User: Which surface of the target does this binder cover? The target is a Streptomyces transposase/invertase of the TIGR01784 family, possibly a single domain of it, and the design is a 76-residue minibinder.

Target: MATYTPRFPGRGTLVEEAMSEGEAKGEAKGRAADILRILDRRGIEVSEAVRESVTSCTDLDALGTWLDRSLTASAAEELFDGA

Starting binder: SERERLIAAARAALRGMVGSQASEEEAERALEVISKNDRLLRIASALGELSPRTRVYTIQRLREEFYEALAREAAQ

This is the structural model for those sequences.
């Protein structure tokens, strides 16, 4: 049995590629909410522009990257830096 | 107080791991280390409000930082 390495699903994992479009949209909404909740708990200010960008995104890979960055970012704009 | 609420929420999340992987003693030690870092404490305190997949992933990230911090102190 292959060892499963834990990864956040929105980073191009094989599991993400099997999701239906409806499931992907629901997952994106959940990830956006999680990102904003983490930033809020960390006391990081989130502009309306950033909030709109995060909540309107349906790209699970981008959201997964932003979620990972929300754990270490010093400012909300840093979510988008790592093109 | 806010700090006490943050610690209580983080403790609950960390203790959720005890029944499968870690002792209560390890969970309390992790909490002590995490509580000294405002960023880590605030992240841990939010775990119960996150979706299940995000919660599991975030716990793994906190564990890695926790164990690295403990290993670094033991080496000194």
């Amino acid at each position: 049995m292959a060892t499963y390495t834990p990864r956040f699903p929105g980073r191009g994992t094989l599991v993400e590629e099997a999701m239906s479009e409806g499931e992907a949209k629901g997952e994106a909404k959940g990830r956006a909410a999680d990102i904003l909740r983490i930033l809020d708990r960390r006391g990081i200010e989130v502009s309306e522009a950033v909030r709109e960008s995060v909540t309107s995104c349906t790209d699970l890979d981008a959201l997964g990257t932003w979620l990972d960055r929300s754990l270490t970012a010093s400012a909300a704009e840093e979510l988008f830096d790592g093109a | 107080s806010e700090r006490e609420r943050l610690i209580a929420a983080a403790r609950a999340a960390l203790r959720g791991m005890v029944g499968s992987q870690a002792s209560e003693e390890e969970a309390e030690r992790a909490l002590e280390v995490i509580s000294k870092n405002d960023r880590l404490l605030r992240i841990a305190s939010a775990l119960g409000e996150l979706s299940p997949r995000t919660r599991v992933y975030t716990i793994q990230r906190l564990r890695e930082e926790f164990y690295e911090a403990l290993a670094r102190e033991a080496a000194q």

Advisor: It covers a helical patch where the target's nonpolar Ile38, Leu67 and Leu71 lie among basic Arg37, Arg41 and Arg42, acidic Glu27, Asp34 and Asp68, and polar Thr72. The binder meets it with helix 3, helix 4 and the loop between them. All structures and binding effects here are computed rather than measured, so they may be mistaken. Each mutant is compared with the template, meaning the best design so far.

User: The binder's Ala46, in helix 3, rests against target Arg41. Tighter or looser binding after A46K?

Advisor: Far looser, by prediction. No reliable bound arrangement emerges, so there are no new contacts to read. A long, positive lysine probably fits poorly so close to the target's arginines.

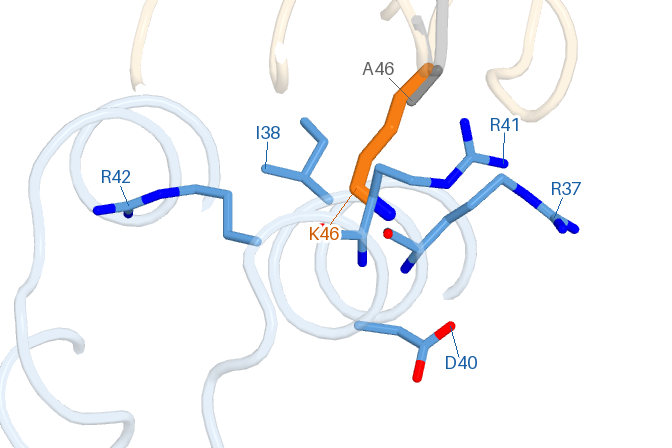
A46K is laid onto the template's pose, with the old side chain gray, the new one orange, and target Arg37, Ile38, Asp40, Arg41 and Arg42 blue. Dashes in these pictures mark polar contacts in a single prediction; the text follows the consensus of the predictions, so the two can differ.

User: Binder Ala9, in helix 1, has no steady target contact, while Ala46 touches target Arg41. Where does a mutant with A9E and A46V land relative to the template?

Advisor: Above it in the predictions, so both mutations carry forward. Glu9 forms a salt bridge with target Arg41, and Val46 lies against target Arg37 and Arg41, while binder Leu50 loses touch with Arg37. Charge pairing and a little more nonpolar bulk may both help, but their effects cannot be separated.

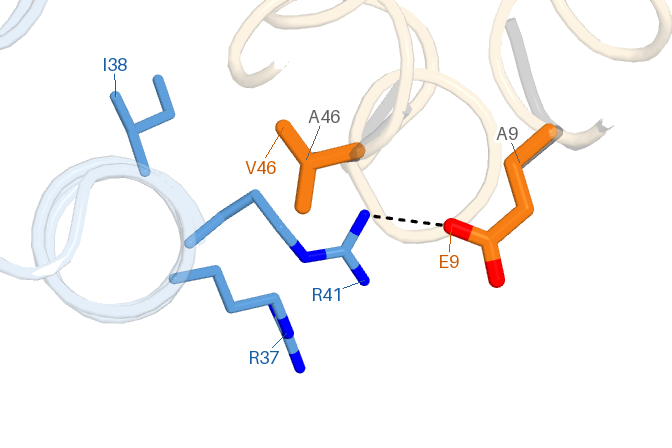
A9E and A46V are shown with target Arg37, Ile38 and Arg41.

User: Glu65, in binder helix 4, only grazes target Thr72. Were the binder to carry E65R, how would it fare?

Advisor: Likely worse than the template. Arg65 brushes target Asp68, Leu71 and Thr72 without forming a salt bridge. Such faint contacts do not explain the decline.

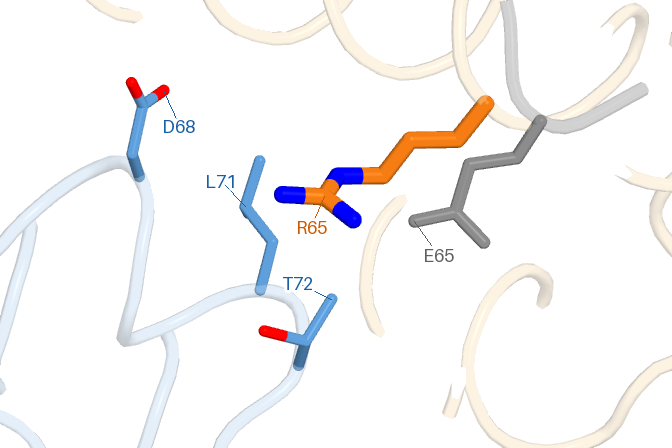
E65R is shown with target Asp68, Leu71 and Thr72.

User: The binder's Arg42, in helix 3, leans on the target's Arg41 and Arg42 and hydrogen-bonds to the backbone of Arg41. Tighter or looser after R42E?

Advisor: Looser, as modelled. Glu42 still touches both arginines, but has neither the hydrogen bond nor a salt bridge. Despite its basic neighbours, this position may prefer a long, positive side chain, for reasons the contacts leave unclear.

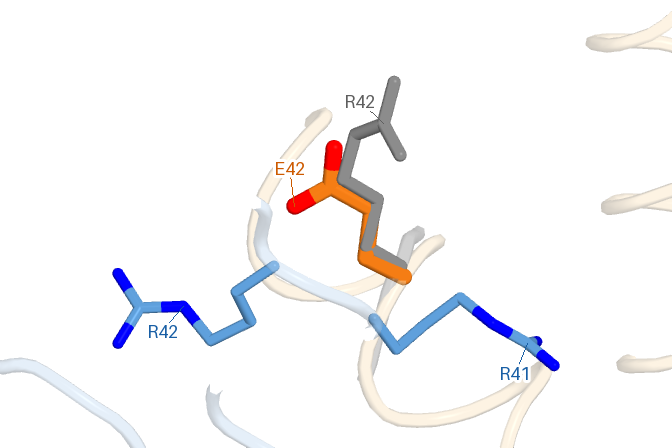
R42E appears beside target Arg41 and Arg42.

User: Leu50, in the binder's loop, sits against target Asp34 and Ile38. Where does L50W land?

Advisor: Far below the template, with no dependable complex predicted. Tryptophan's double ring is plausibly too large for the space that leucine occupies.

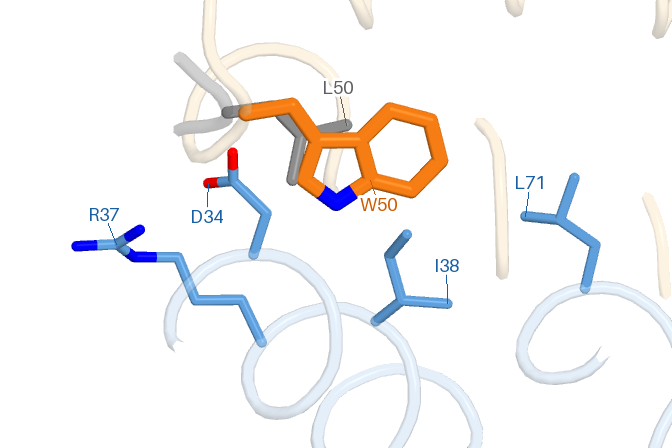
L50W is laid onto the template's pose near target Asp34, Arg37, Ile38 and Leu71.

User: Ser45, in binder helix 3, hydrogen-bonds to target Arg41 through both backbone and side chain. How would S45Y fare?

Advisor: Likely worse than the template. Tyr45 rests on Arg41 without either hydrogen bond, and binder Glu9 loses its salt bridge to that residue. The ring seems to disturb the polar groups gathered around the arginine.

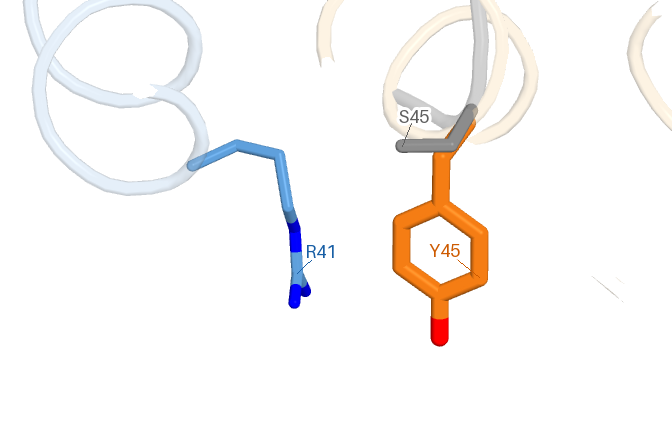
S45Y is shown with target Arg41.

User: Ile59, in binder helix 4, makes no lasting contact with the target. Tighter or looser after I59F?

Advisor: Tighter, by prediction, and I59F joins the template. Phe59 has no steady target contact either, and binder Arg53 loses its packing against target Glu27, so the interface does not explain the gain. Better packing within the binder is one possibility.

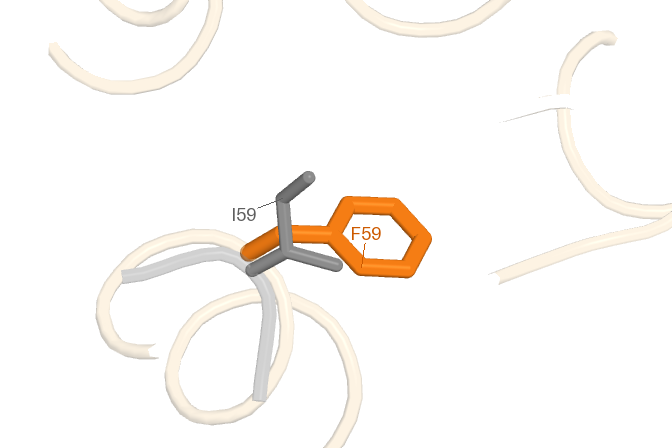
I59F is shown with no target residue close enough to draw.

User: Binder Ser45 hydrogen-bonds to target Arg41, and Arg61, in helix 4, forms a salt bridge with target Asp68 and touches Leu71. Where does S45W with R61Q land?

Advisor: Far below the template, and the predictions settle on no convincing complex. Tryptophan may crowd Arg41, and neutral glutamine cannot form a salt bridge, but the blame cannot be divided between them.

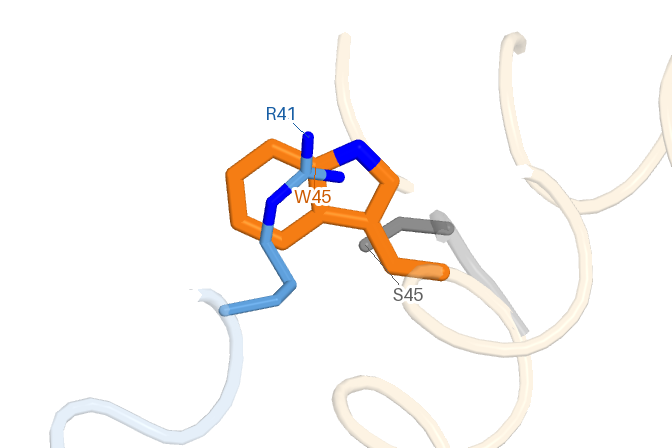
S45W is laid onto the template's pose beside target Arg41.

User: Thr54, in binder helix 4, hydrogen-bonds to target Asp34 and nestles against it and Leu67. How would the binder fare with T54L?

Advisor: Likely worse. Leu54 touches both residues and reaches target Arg31 as well, but has no hydroxyl to offer Asp34. The added contact apparently fails to repay the lost hydrogen bond.

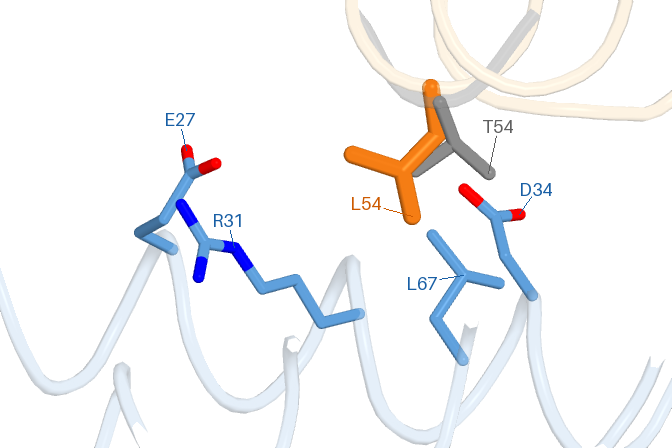
T54L appears with target Glu27, Arg31, Asp34 and Leu67.

User: Binder Arg42 and Ser45 both hydrogen-bond to target Arg41, and the former also lies against target Arg41 and Arg42. Tighter or looser after R42K plus S45Y?

Advisor: Much looser is the prediction. Lys42 touches only target Arg42, Tyr45 rests on Arg41, and those hydrogen bonds vanish along with binder Glu9's salt bridge. The drop exceeds that of S45Y alone on the earlier template, perhaps because more links to Arg41 fail together.

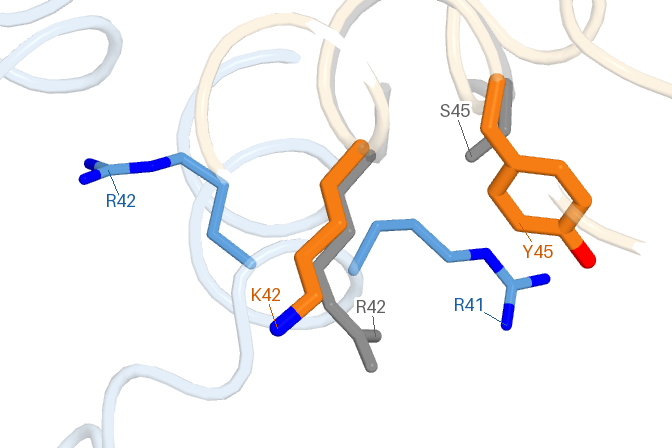
R42K and S45Y are shown with target Arg41 and Arg42.

User: Arg39, in binder helix 3, touches target Thr72 and the similarly charged Arg42, and hydrogen-bonds to the backbone of target Leu71. Where does R39L land?

Advisor: Far below the template, as computed. Leu39 retains only the contact with target Arg42, and the binder shifts. Arginine's reach to Leu71 and Thr72 probably helps position the binder, outweighing any charge repulsion.

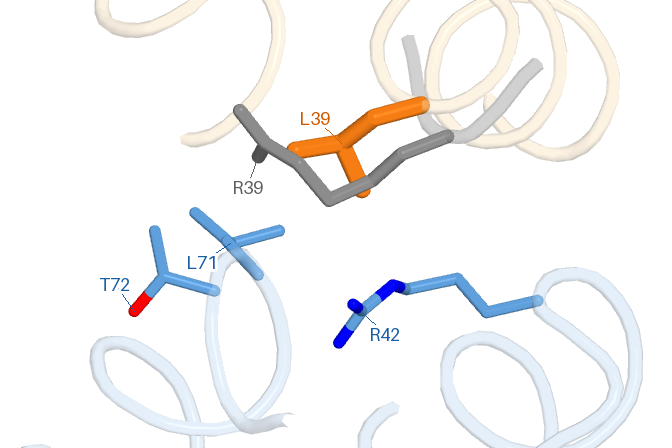
R39L is shown with target Arg42, Leu71 and Thr72.

User: Back in the binder's loop, Leu50 contacts target Asp34 and Ile38. How would L50G fare?

Advisor: Likely far worse than the template. Gly50 only skims target Asp34 and Arg37, and the binder sits in a different pose. Removing the side chain gives up the nonpolar contact with Ile38 and may also make the loop too flexible.

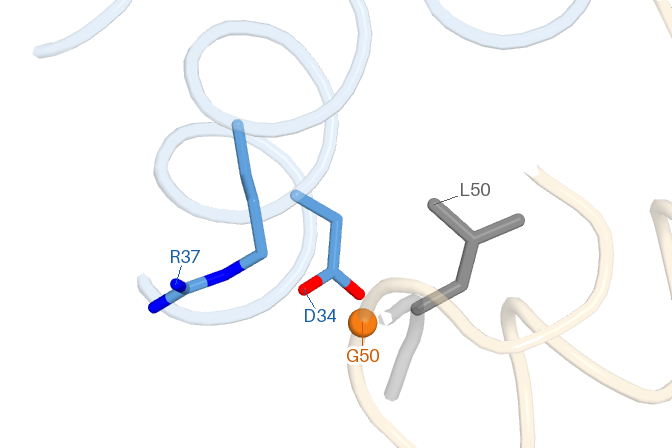
L50G is shown with the old binder laid onto the new pose, near target Asp34 and Arg37.

User: Binder Arg42 contacts target Arg41 and Arg42, while binder Arg61 pairs with target Asp68 and touches Leu71. Tighter or looser after R42H with R61I?

Advisor: Looser, by prediction. His42 and Ile61 preserve the packing, but the hydrogen bond to Arg41's backbone and the salt bridge to Asp68 are gone. Replacing either long, basic side chain could be responsible.

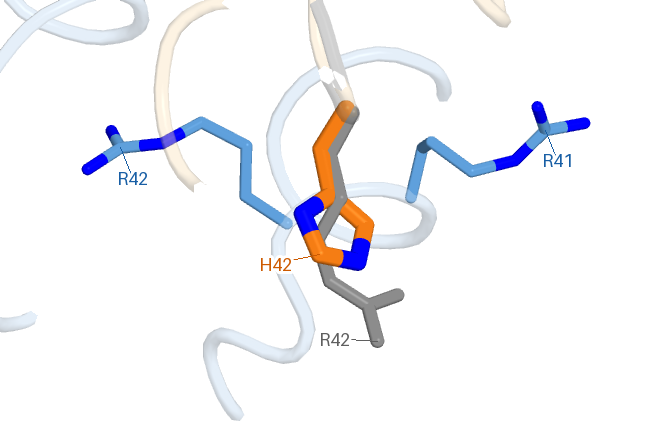
R42H appears beside target Arg41 and Arg42.

User: Ala30, in binder helix 2, has no consistent target contact. Where does A30M land?

Advisor: Above the template in the predictions, so A30M is kept alongside A9E, A46V and I59F. Met30 also lacks steady contact with the target. Its longer side chain might stabilize the binder's fold, though the contacts offer no explanation.

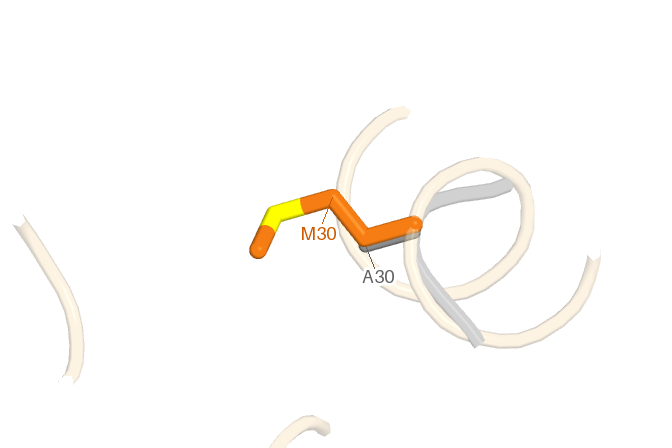
A30M is shown with no target residue near enough to draw.

User: Binder Glu9 forms a salt bridge with target Arg41, and Leu50 lies against target Asp34 and Ile38. How would E9Y with L50F fare?

Advisor: Likely worse than the template. Tyr9 hardly reaches Arg41, while Phe50 keeps leucine's partners. Binder Glu49 gains a salt bridge with target Arg37, but binder Val46 loses the contacts it has in the template with Arg37 and Ile38. The missing charge, the bulkier loop residue or both could account for the decline.

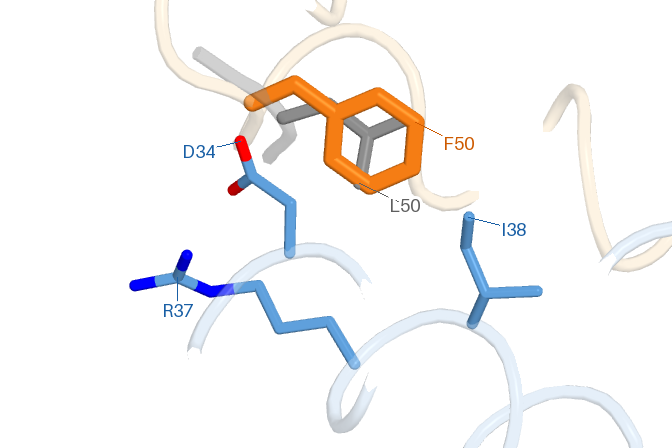
L50F is shown with target Asp34, Arg37 and Ile38.

User: Binder Ser45 holds target Arg41 through backbone and side-chain hydrogen bonds. Tighter or looser after S45N?

Advisor: Looser, as modelled. Asn45 touches Arg41 and still hydrogen-bonds to it, but the backbone bond disappears. So do binder Glu9's salt bridge and Val46's contact with target Ile38. Even a modestly larger polar residue seems to unsettle this region.

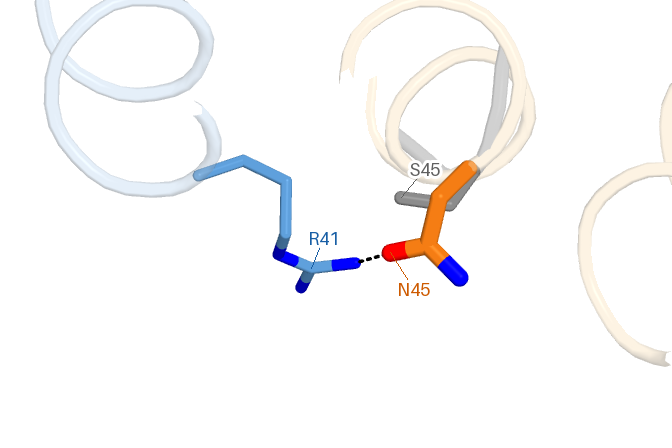
S45N appears beside target Arg41.

User: Binder Arg42 lies along target Arg41 and Arg42 and bonds to the former's backbone. Where does R42K land by itself?

Advisor: About on par in the predictions, so the template stays. Lys42 touches both arginines without the hydrogen bond. That suggests the bond is dispensable when the side chain stays long and positive, and that the large drop with R42K plus S45Y depends on the tyrosine.

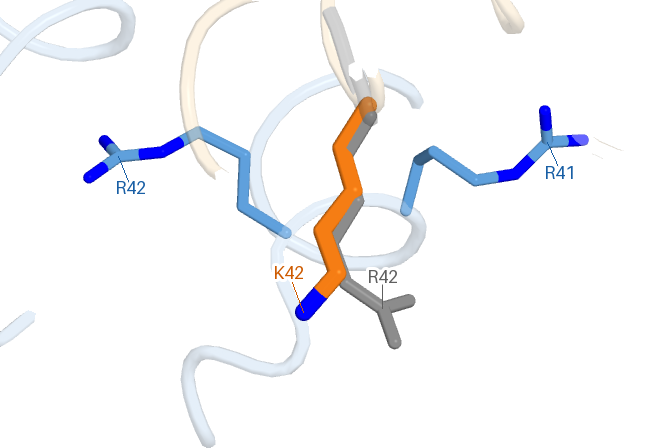
R42K is shown with target Arg41 and Arg42.

User: Which design comes out best overall?

Advisor: The one carrying A9E, A30M, A46V and I59F. It is predicted to bind far better than the starting design, and its interface is modelled with confidence.

Final binder: SERERLIAEARAALRGMVGSQASEEEAERMLEVISKNDRLLRIASVLGELSPRTRVYTFQRLREEFYEALAREAAQ

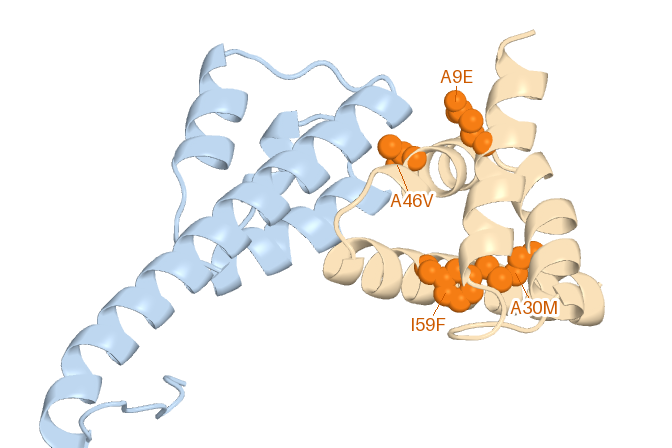
The whole final complex shows the target in pale blue and the binder in pale orange, with side chains that differ from the start as orange spheres.

User: What does this target want from a binder?

Advisor: The predictions favor surrounding target Arg41 with acidic Glu9 and Glu49 and a small, hydrogen-bonding Ser45. Beside them, the binder's medium-sized nonpolar Val46 and Leu50 cover target Ile38. Binder position 39 favors an arginine that reaches the backbone of target Leu71, while position 42 accepts arginine or lysine.

The target's acidic residues take polar partners: Asp34 hydrogen-bonds with binder Ser51 and Thr54, Glu27 pairs with binder Arg53, and Asp68 meets binder Tyr57 and Arg61. Binder Ile43 adds nonpolar contact with target Leu71. Of these binder residues, only Thr54 is mutated alone, so the needs of the others are less certain. Away from the interface, the larger Met30 and Phe59 are favored, possibly for the fold's sake.

The predictions disfavor lysine at binder position 46, larger residues at 45, tryptophan or glycine at 50, leucine at 39 or 54, and charge reversal at 42 or 65. An opposite charge nearby on the target does not by itself make a mutation favorable.